Engineer: The target is an aromatic-ring-hydroxylating dioxygenase from Pseudomonadota.

Target sequence: MTMNRAGVEDFLFYEAELLDAWETEQWATLYTEDALYEVTSPACEDPAGADARNTLFLISDRIDRIRGRATRLTKKTAHAEYPRSKTRHMITNVRVTGGEGDETKARANFAVFRTKEDTSTIYMGEALFTLVETANGVRIRHKRCTLDLNSLYNQGRLTIIL

Starting binder: SSMEEMLEAYKEAMRALGYSEAEVELHADFLEENHDLEDELFAIEQALSLAKKKGIEDSSDIKKLRKFYKALKEEYEKNQ

Predicted complex (target, then binder):
Amino acid sequence: MTMNRAGVEDFLFYEAELLDAWETEQWATLYTEDALYEVTSPACEDPAGADARNTLFLISDRIDRIRGRATRLTKKTAHAEYPRSKTRHMITNVRVTGGEGDETKARANFAVFRTKEDTSTIYMGEALFTLVETANGVRIRHKRCTLDLNSLYNQGRLTIIL
Amino acid sequence: SSMEEMLEAYKEAMRALGYSEAEVELHADFLEENHDLEDELFAIEQALSLAKKKGIEDSSDIKKLRKFYKALKEEYEKNQ
């Protein structure tokens, strides 16, 4: 059964809640055994002048690496995020874009506000989801975040989960 | 340092693959800021795979990157 927008929103808000609470291992349990978590940025502003056929990923994690990343972020030795940042994952503009059977495809805008010490950073973009209803609840089969980065000159650290 | 040398080899490989300087710097900065061996291995594996697909796997830039990959992979496996 495909989900409606309200059900998708509730699930995405729950994912964001886990991430803001730094419950990263619980977050990883939201993913299926065949899951894929991806982070990329648009490769080119001019498709006619660039190789737009190849998406270059910053992150492309199967379930083992999803779990590994989640566990790594619970440890003091995760230098980039220790002590932990304060984050707010704002998930908006949710739309159901397709689905069949137990799968639902959806998209959302995200804005993750990250504050550490006196510095604040915003990571924003679009997230594409393939969600699946299982006997144990809704799970993520595919999440792709496309970051809308303008420049790398003043890049903050991207060491959090989006 | 060996991290700086690896990042330069990675940047040269991305240039050989035809990526713009903006793309090259975005990906290199991500690796430098994350400082994470698994992410470094993934990035290098991705670049080597693309080089094979484009038929440039034997170019000097790609061979240099592959040498760094082998060293990083050995370090990762030693710490398993």
């Amino acid at each position: 059964m495909t989900m409606n927008r309200a059900g998708v929103e509730d699930f995405l808000f729950y994912e964001a809640e886990l991430l803001d609470a730094w419950e990263t291992e619980q977050w990883a349990t939201l993913y299926t055994e065949d899951a894929l978590y991806e982070v990329t940025s648009p490769a080119c502003e001019d498709p006619a002048g660039a190789d737009a056929r190849n998406t270059l990923f910053l992150i492309s994690d199967r379930i083992d690496r999803i779990r590994g990343r989640a566990t790594r972020l619970t440890k003091k030795t995760a230098h980039a995020e220790y002590p932990r940042s304060k984050t707010r994952h704002m998930i908006t503009n949710v739309r159901v874009t397709g689905g069949e059977g137990d799968e639902t495809k959806a998209r959302a805008n995200f804005a993750v506000f990250r504050t550490k010490e006196d510095t604040s950073t915003i990571y924003m973009g679009e997230a594409l989801f393939t969600l699946v209803e299982t006997a144990n609840g809704v799970r993520i089969r595919h999440k792709r975040c496309t970051l809308d980065l303008n420049s790398l000159y003043n890049q903050g650290r991207l060491t959090i989960i989006l | 340092s060996s991290m700086e040398e690896m990042l330069e080899a990675y940047k040269e490989a991305m240039r050989a693959l035809g990526y713009s300087e903006a793309e090259v710097e975005l990906h290199a900065d991500f690796l430098e800021e994350n400082h994470d061996l698994e992410d470094e291995l993934f990035a290098i594996e991705q670049a080597l795979s693309l080089a094979k697909k484009k038929g440039i796997e034997d170019s000097s830039d790609i061979k240099k990157l592959r040498k760094f990959y082998k060293a990083l992979k050995e370090e990762y496996e030693k710490n398993q």

Analyst: All structures and binding changes here are computed predictions, not measurements.

Engineer: Should the binder candidate L26F/D39K be considered a gain-of-binding variant?

Analyst: No, it is predicted to lose binding. In binder helix 2, F26 extends leucine's contact with target L152 to S41, L58 and L149. In helix 3, however, D39's salt bridges to target R65 and R69 give way to a positive lysine near R69. Binder D36 also loses its bridge to target R72. Repulsion plausibly outweighs the extra packing.

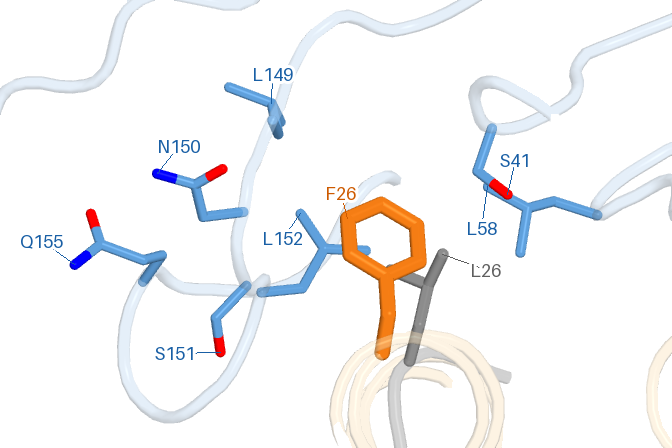
L26F beside target S41, L58, L149 and L152, with the old side chain gray, the new one orange and target residues blue. These views use one predicted model apiece and draw its polar contacts as dashes; the description keeps to bonds found in a majority of the models.

Engineer: If D29Y/F30V/N34Q were made, would it lose grip on the target?

Analyst: No, its predicted grip stays about the same. All three sit in helix 2. Valine keeps F30's contacts with target L58 and L158 but misses I59. Y29 hydrogen-bonds to the backbone of target N154 and G156, where aspartate had no lasting partner, and position 34 stays marginal. The gains and losses may cancel. The starting design remains the incumbent.

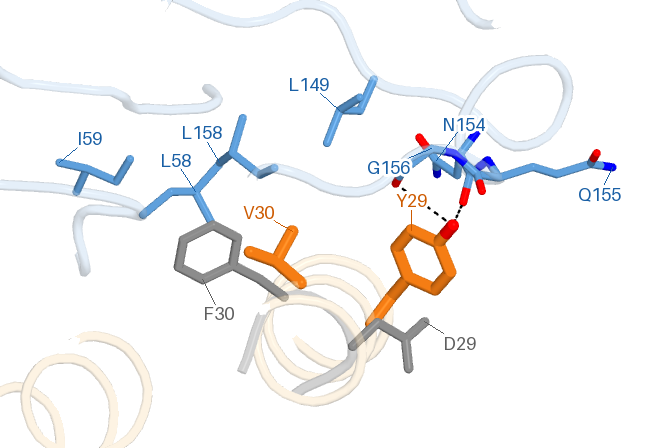
F30V and D29Y near target L58, I59, N154, G156 and L158.

Engineer: Predict the consequence of M14F/F42N/Q46P for target engagement.

Analyst: Probably much weaker engagement, with no reliable bound structure. In the incumbent, M14 in helix 1 touches target L56. In helix 3, F42 lies against target F57, I59, S60 and R65, while Q46 hydrogen-bonds to the F57 backbone. Asparagine offers little nonpolar surface, and proline both lacks that donor and disrupts helices, so several causes are plausible.

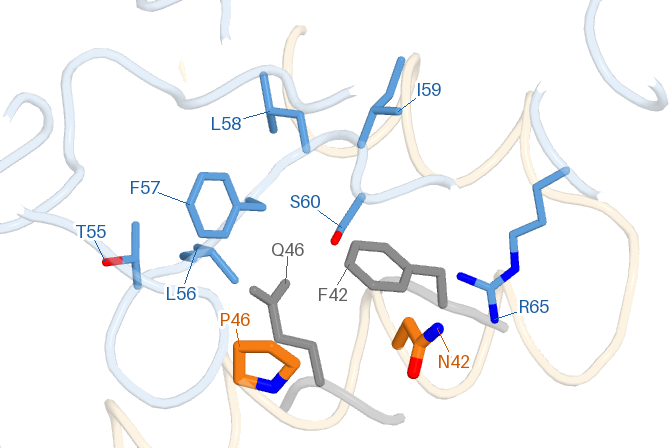
F42N and Q46P with target L56, F57, I59, S60 and R65.

Engineer: Does L26I/D39A count as a gain-of-binding variant?

Analyst: No, the model has it losing binding. Position 26 shifts from target L152 to P42 and A43. Alanine gives up D39's salt bridges to target R65 and R69, although binder E45 picks up R65. This suggests the acid itself is useful, since no repulsive charge is added here, but L26I could share the blame.

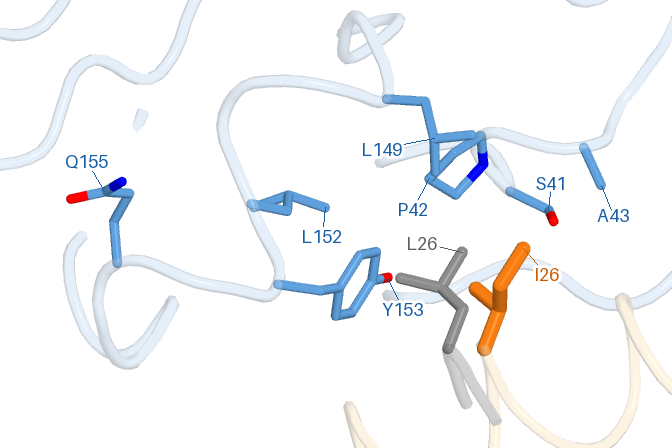
L26I near target P42, A43 and L152.

Engineer: Would M14K/L26Y/F42Y loosen the binder's grip?

Analyst: Yes, its grip is expected to loosen. K14 drops methionine's contact with target L56. Y42 hydrogen-bonds to the target S60 backbone but leaves F57 and I59. Y26 spreads across target S41, L58 and L149 through L152, bonding to the L149 backbone. That broader footprint apparently cannot repay the nonpolar contacts lost elsewhere.

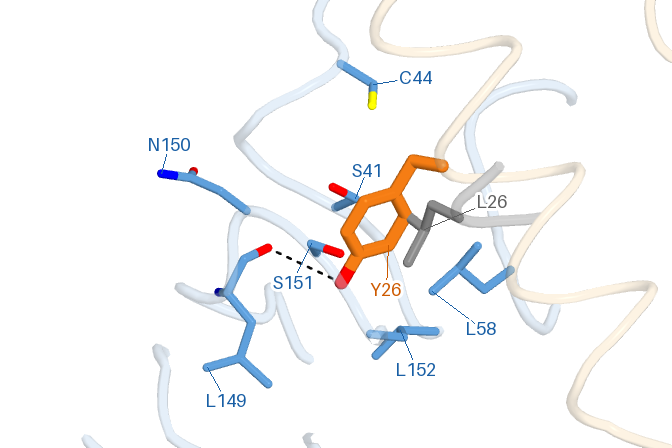
L26Y with target S41, L58 and L149 through L152.

Engineer: What do you predict Y19W/E38Q does to engagement?

Analyst: Probably stronger engagement, and this becomes the incumbent. W19, in the loop after helix 1, rests on target L56 as tyrosine does. In helix 3, Q38 trades glutamate's salt bridge with target R72 for hydrogen bonds to R72 and D61, bonds to the R65 backbone, and lies against both arginines. An amide both donates and accepts hydrogen bonds, which may suit this mix of charges. Binder H27 also gains a bond to target S41. Neither substitution is tested alone, so credit is uncertain.

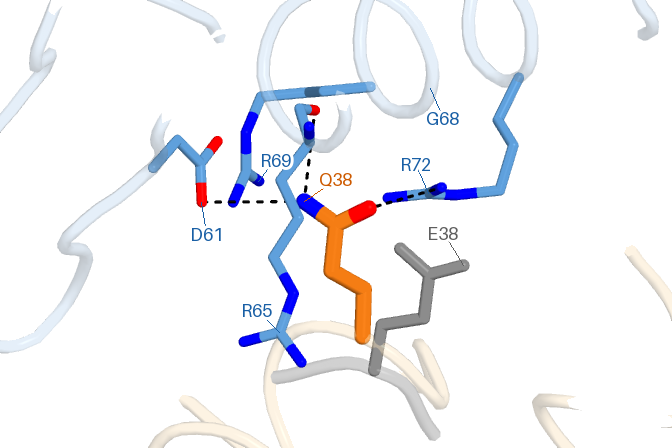
E38Q among target D61, R65, R69 and R72.

Engineer: Should L26M/F42R, on this incumbent, be considered a gain of binding?

Analyst: No, it is predicted to lose binding heavily. M26 keeps leucine's contact with target P42. R42 replaces the ring's packing against target F57 and L58 with hydrogen bonds to their backbone, and binder Q38 loses its bond to target D61. Placing a positive charge on a largely nonpolar patch beside target R65 is probably costly.

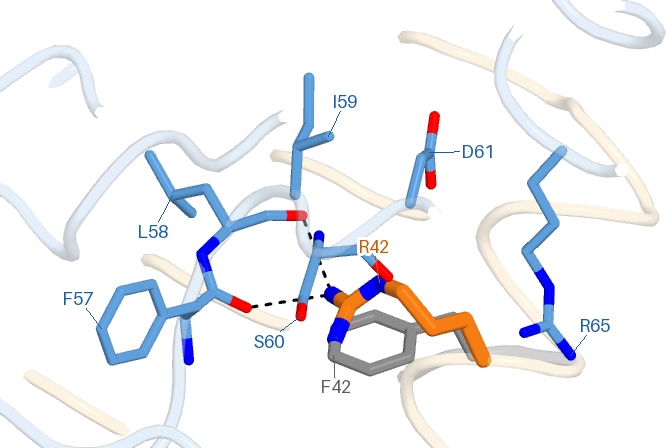
F42R beside target F57 through D61 and R65.

Engineer: If M14T/F30N/N34Q were made, would the grip slacken?

Analyst: Yes, the predicted grip slackens drastically, and no dependable complex emerges. The incumbent's M14 only grazes target L56, but F30 covers target L58, I59 and L158, and N34 bonds to the L158 backbone. A small polar residue on that greasy patch is my main suspect, as N34Q appears earlier in a neutral candidate.

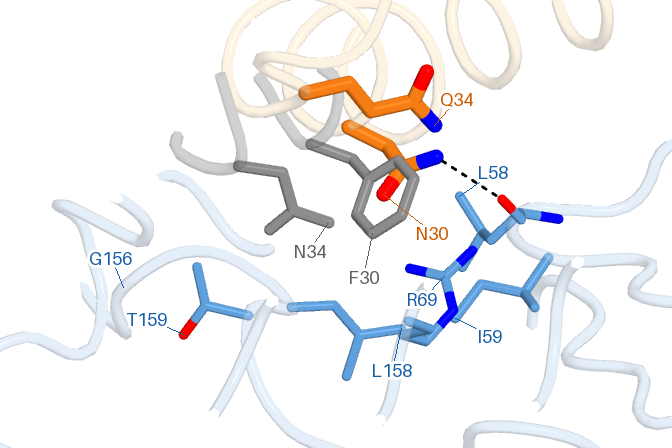
F30N and N34Q near target L58, I59, L158 and T159.

Engineer: Predict the effect of D39Y/L41G/E45D on engagement.

Analyst: Probably far weaker engagement, with the binder's placement unresolved. These helix 3 changes remove the acid paired with target R69 and shorten the one paired with R65. L41 hardly reaches the target, but glycine there could destabilize the helix. Their effects cannot be separated.

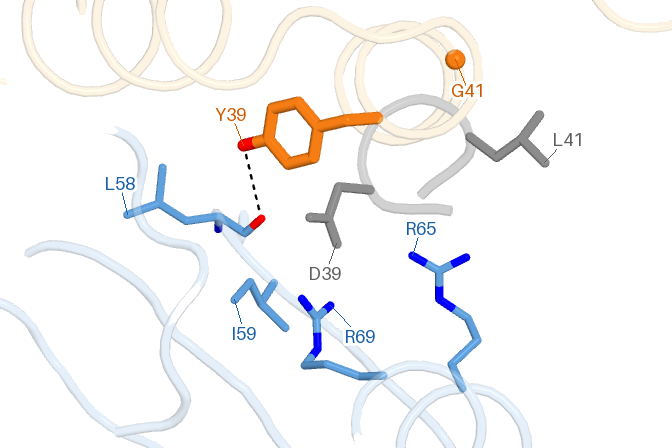
D39Y and L41G near target R65 and R69.

Engineer: Is E23Q/L26V/F30L a gain-of-binding variant?

Analyst: No, it shows a large predicted loss and no trustworthy binding arrangement. In the incumbent, E23 meets target A43, L26 meets P42, and F30 meets L58, I59 and L158. Trimming two nonpolar residues together may weaken helix 2's hold. That is tentative, since an even smaller valine at 30 is tolerated in another combination.

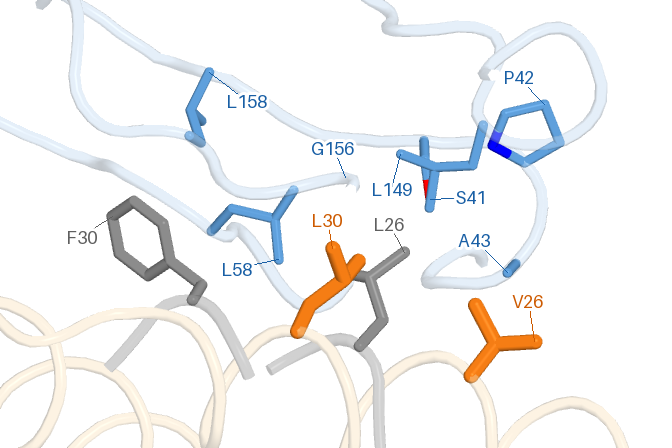
F30L and L26V with target P42, A43, L58 and L158.

Engineer: Would E33D/E45R lose grip on the target?

Analyst: No, the computed grip is about unchanged, and the incumbent stays. D33 lies against target R157 much as glutamate does. R45 gives up the salt bridge to target R65, but binder D39 takes it over. The neighboring acids may be able to cover for each other.

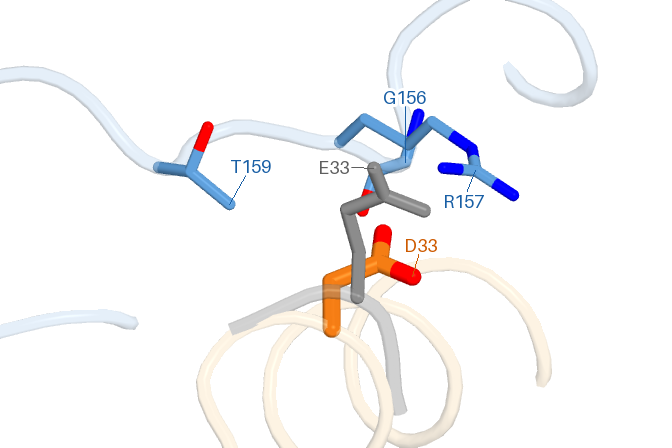
E33D beside target G156, R157 and T159.

Engineer: What consequence do you predict for L26F/F30M/E33L?

Analyst: Probably much weaker engagement. F26 expands from target P42 onto S41, L58 and L149 through L152. M30 exchanges target I59 for L152, and L33 also leans on L152 while bonding to R157 through its own backbone. Meanwhile, binder N34 loses its bond to the target L158 backbone, and Q38 its bond to D61. Added bulk toward L152 may pull the binder away from those partners.

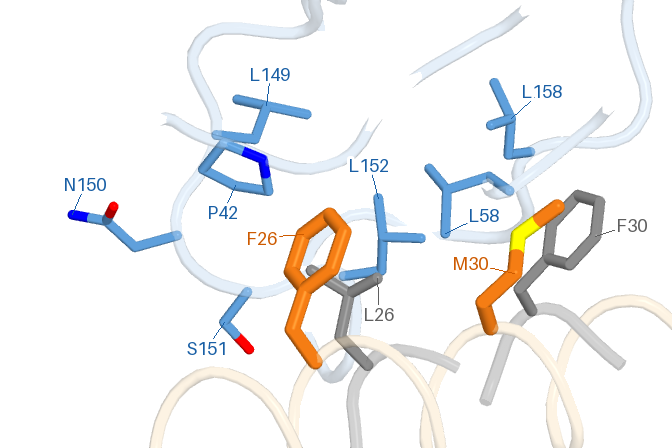
L26F and F30M with target P42, L58, L149, L152 and L158.

Engineer: Should E23D/L26D/D36E be considered a gain-of-binding variant?

Analyst: No, binding is predicted to fall sharply, leaving no credible docked structure. The incumbent's E23 and L26 touch target A43 and P42, while D36, in the loop before helix 3, pairs with target R72. Aspartate is a poor helix former and a poor partner for nonpolar residues, so two in helix 2 could explain it. Lengthening D36 may also contribute.

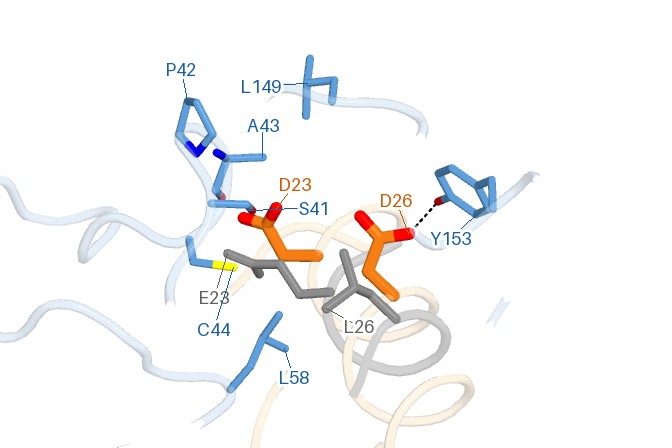
L26D and E23D near target S41 through C44.

Engineer: If W19R/L41I/K54Q were made, would it lose grip?

Analyst: No, its grip is predicted to tighten, making it the incumbent. R19 keeps tryptophan's contact with target L56 and adds a hydrogen bond to the target N54 backbone. Arginine suits such a spot, with a nonpolar stem and a donor tip. In helix 3, binder position 41 still only brushes target R65, and binder position 54 stays clear of the target. R19 is the likeliest contributor, though not isolated. The gain comes despite binder L26 and H27 letting go of target P42 and S41, respectively.

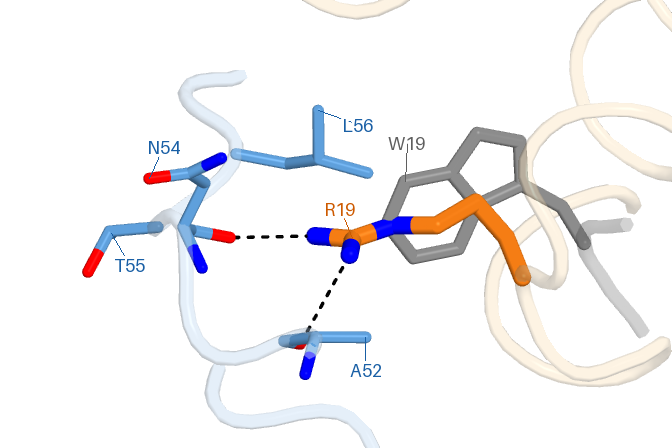
W19R beside target N54, T55 and L56.

Engineer: Predict the consequence of D29E/E33R/L50I for engagement.

Analyst: Probably no real change, so it is not carried forward. Previously unengaged, position 29 now bonds to target S151 and the L152 backbone. R33 keeps its main-chain bond to target R157 but moves its packing to L152 and Y153. In helix 3, I50 only skims target N54, where leucine sits against it. The new contacts may merely offset the weakened ones.

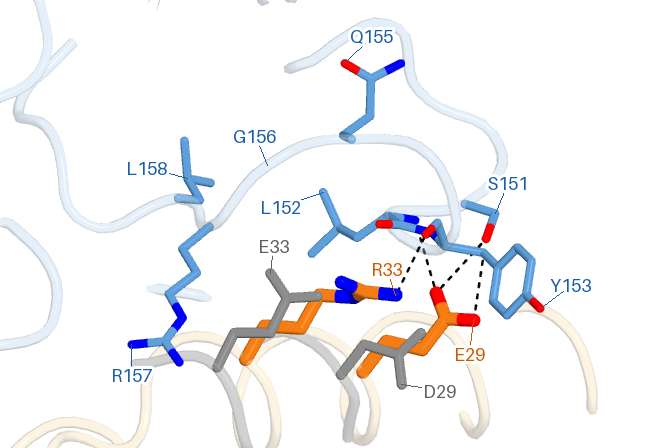
E33R and D29E near target S151, L152, Y153 and R157.

Engineer: Does S20K/E23M/F30W qualify as a gain-of-binding variant?

Analyst: No, the predicted loss is large. Loop residue 20 gives up a faint touch on target C44, which M23 adds to its contacts with A43 and L56. W30 meets the same target L58, I59 and L158 as phenylalanine. Farther away, binder Q38 stops packing against target R65 and R72, and E45 loses its salt bridge. The larger ring may displace helix 3, but the local contacts do not explain the drop.

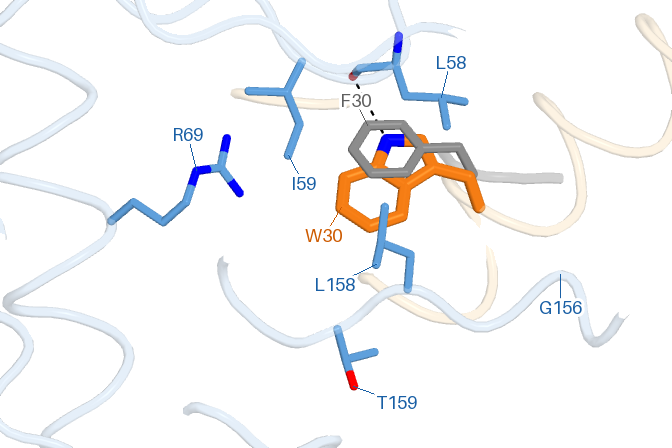
F30W with target L58, I59 and L158.

Engineer: Would E23A/F42Y/E45D have a looser grip?

Analyst: Yes, a much looser one is expected. A23 loses target L56 and scarcely reaches A43. The shorter D45 no longer pairs with target R65. Y42 keeps target F57 and S60 and adds R65, but leaves I59, as in the earlier tyrosine candidate. Its hydroxyl may shift the ring, though all three changes cost contacts.

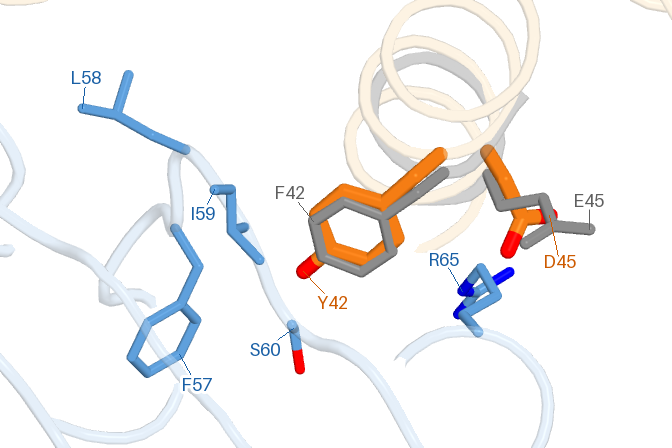
F42Y and E45D near target F57, I59, S60 and R65.

Engineer: Which design is best overall?

Analyst: The incumbent carrying Y19R/E38Q/L41I/K54Q relative to the start. It is predicted to bind far better than the starting design, with a confidently modelled interface.

Final binder: SSMEEMLEAYKEAMRALGRSEAEVELHADFLEENHDLQDEIFAIEQALSLAKKQGIEDSSDIKKLRKFYKALKEEYEKNQ

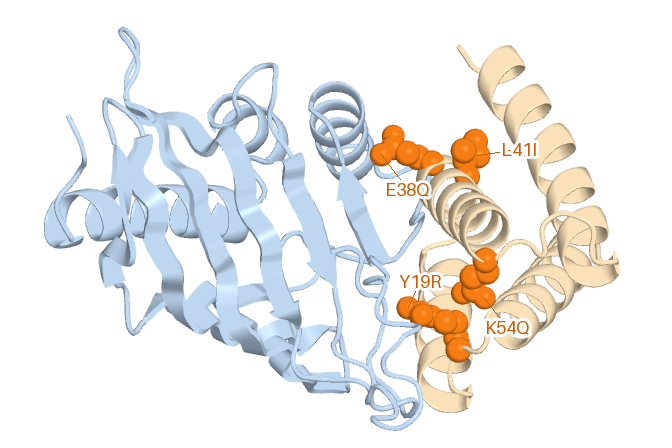
The final complex, with the target pale blue, the binder pale orange and side chains that differ from the start as orange spheres.

Engineer: What does this target want from a binder?

Analyst: The predictions favor nonpolar coverage of target L56 through I59 and L158. Binder F30 and F42 supply the central rings, supported by M14, E23 and H27 around target L56. Position 42 looks best as phenylalanine, while 30 tolerates valine in one combination. Binder Q46 and N34 provide amides for the target backbone at F57 and L158, and R19 bonds to it at N54 while leaning on L56.

For target R65, R69 and R72, the predictions favor acids at binder 36 and 39 and glutamine at 38. Glutamate at 45 adds a bridge that appears replaceable, and positions 29 and 33 accept some variety.

They disfavor removing the acid at 39, putting polar side chains at 30 or 42, and placing proline or glycine in helix 3. Larger rings at 26 add contacts, but no candidate carrying one improves predicted binding. Because the substitutions come in groups, each single-position preference remains an inference.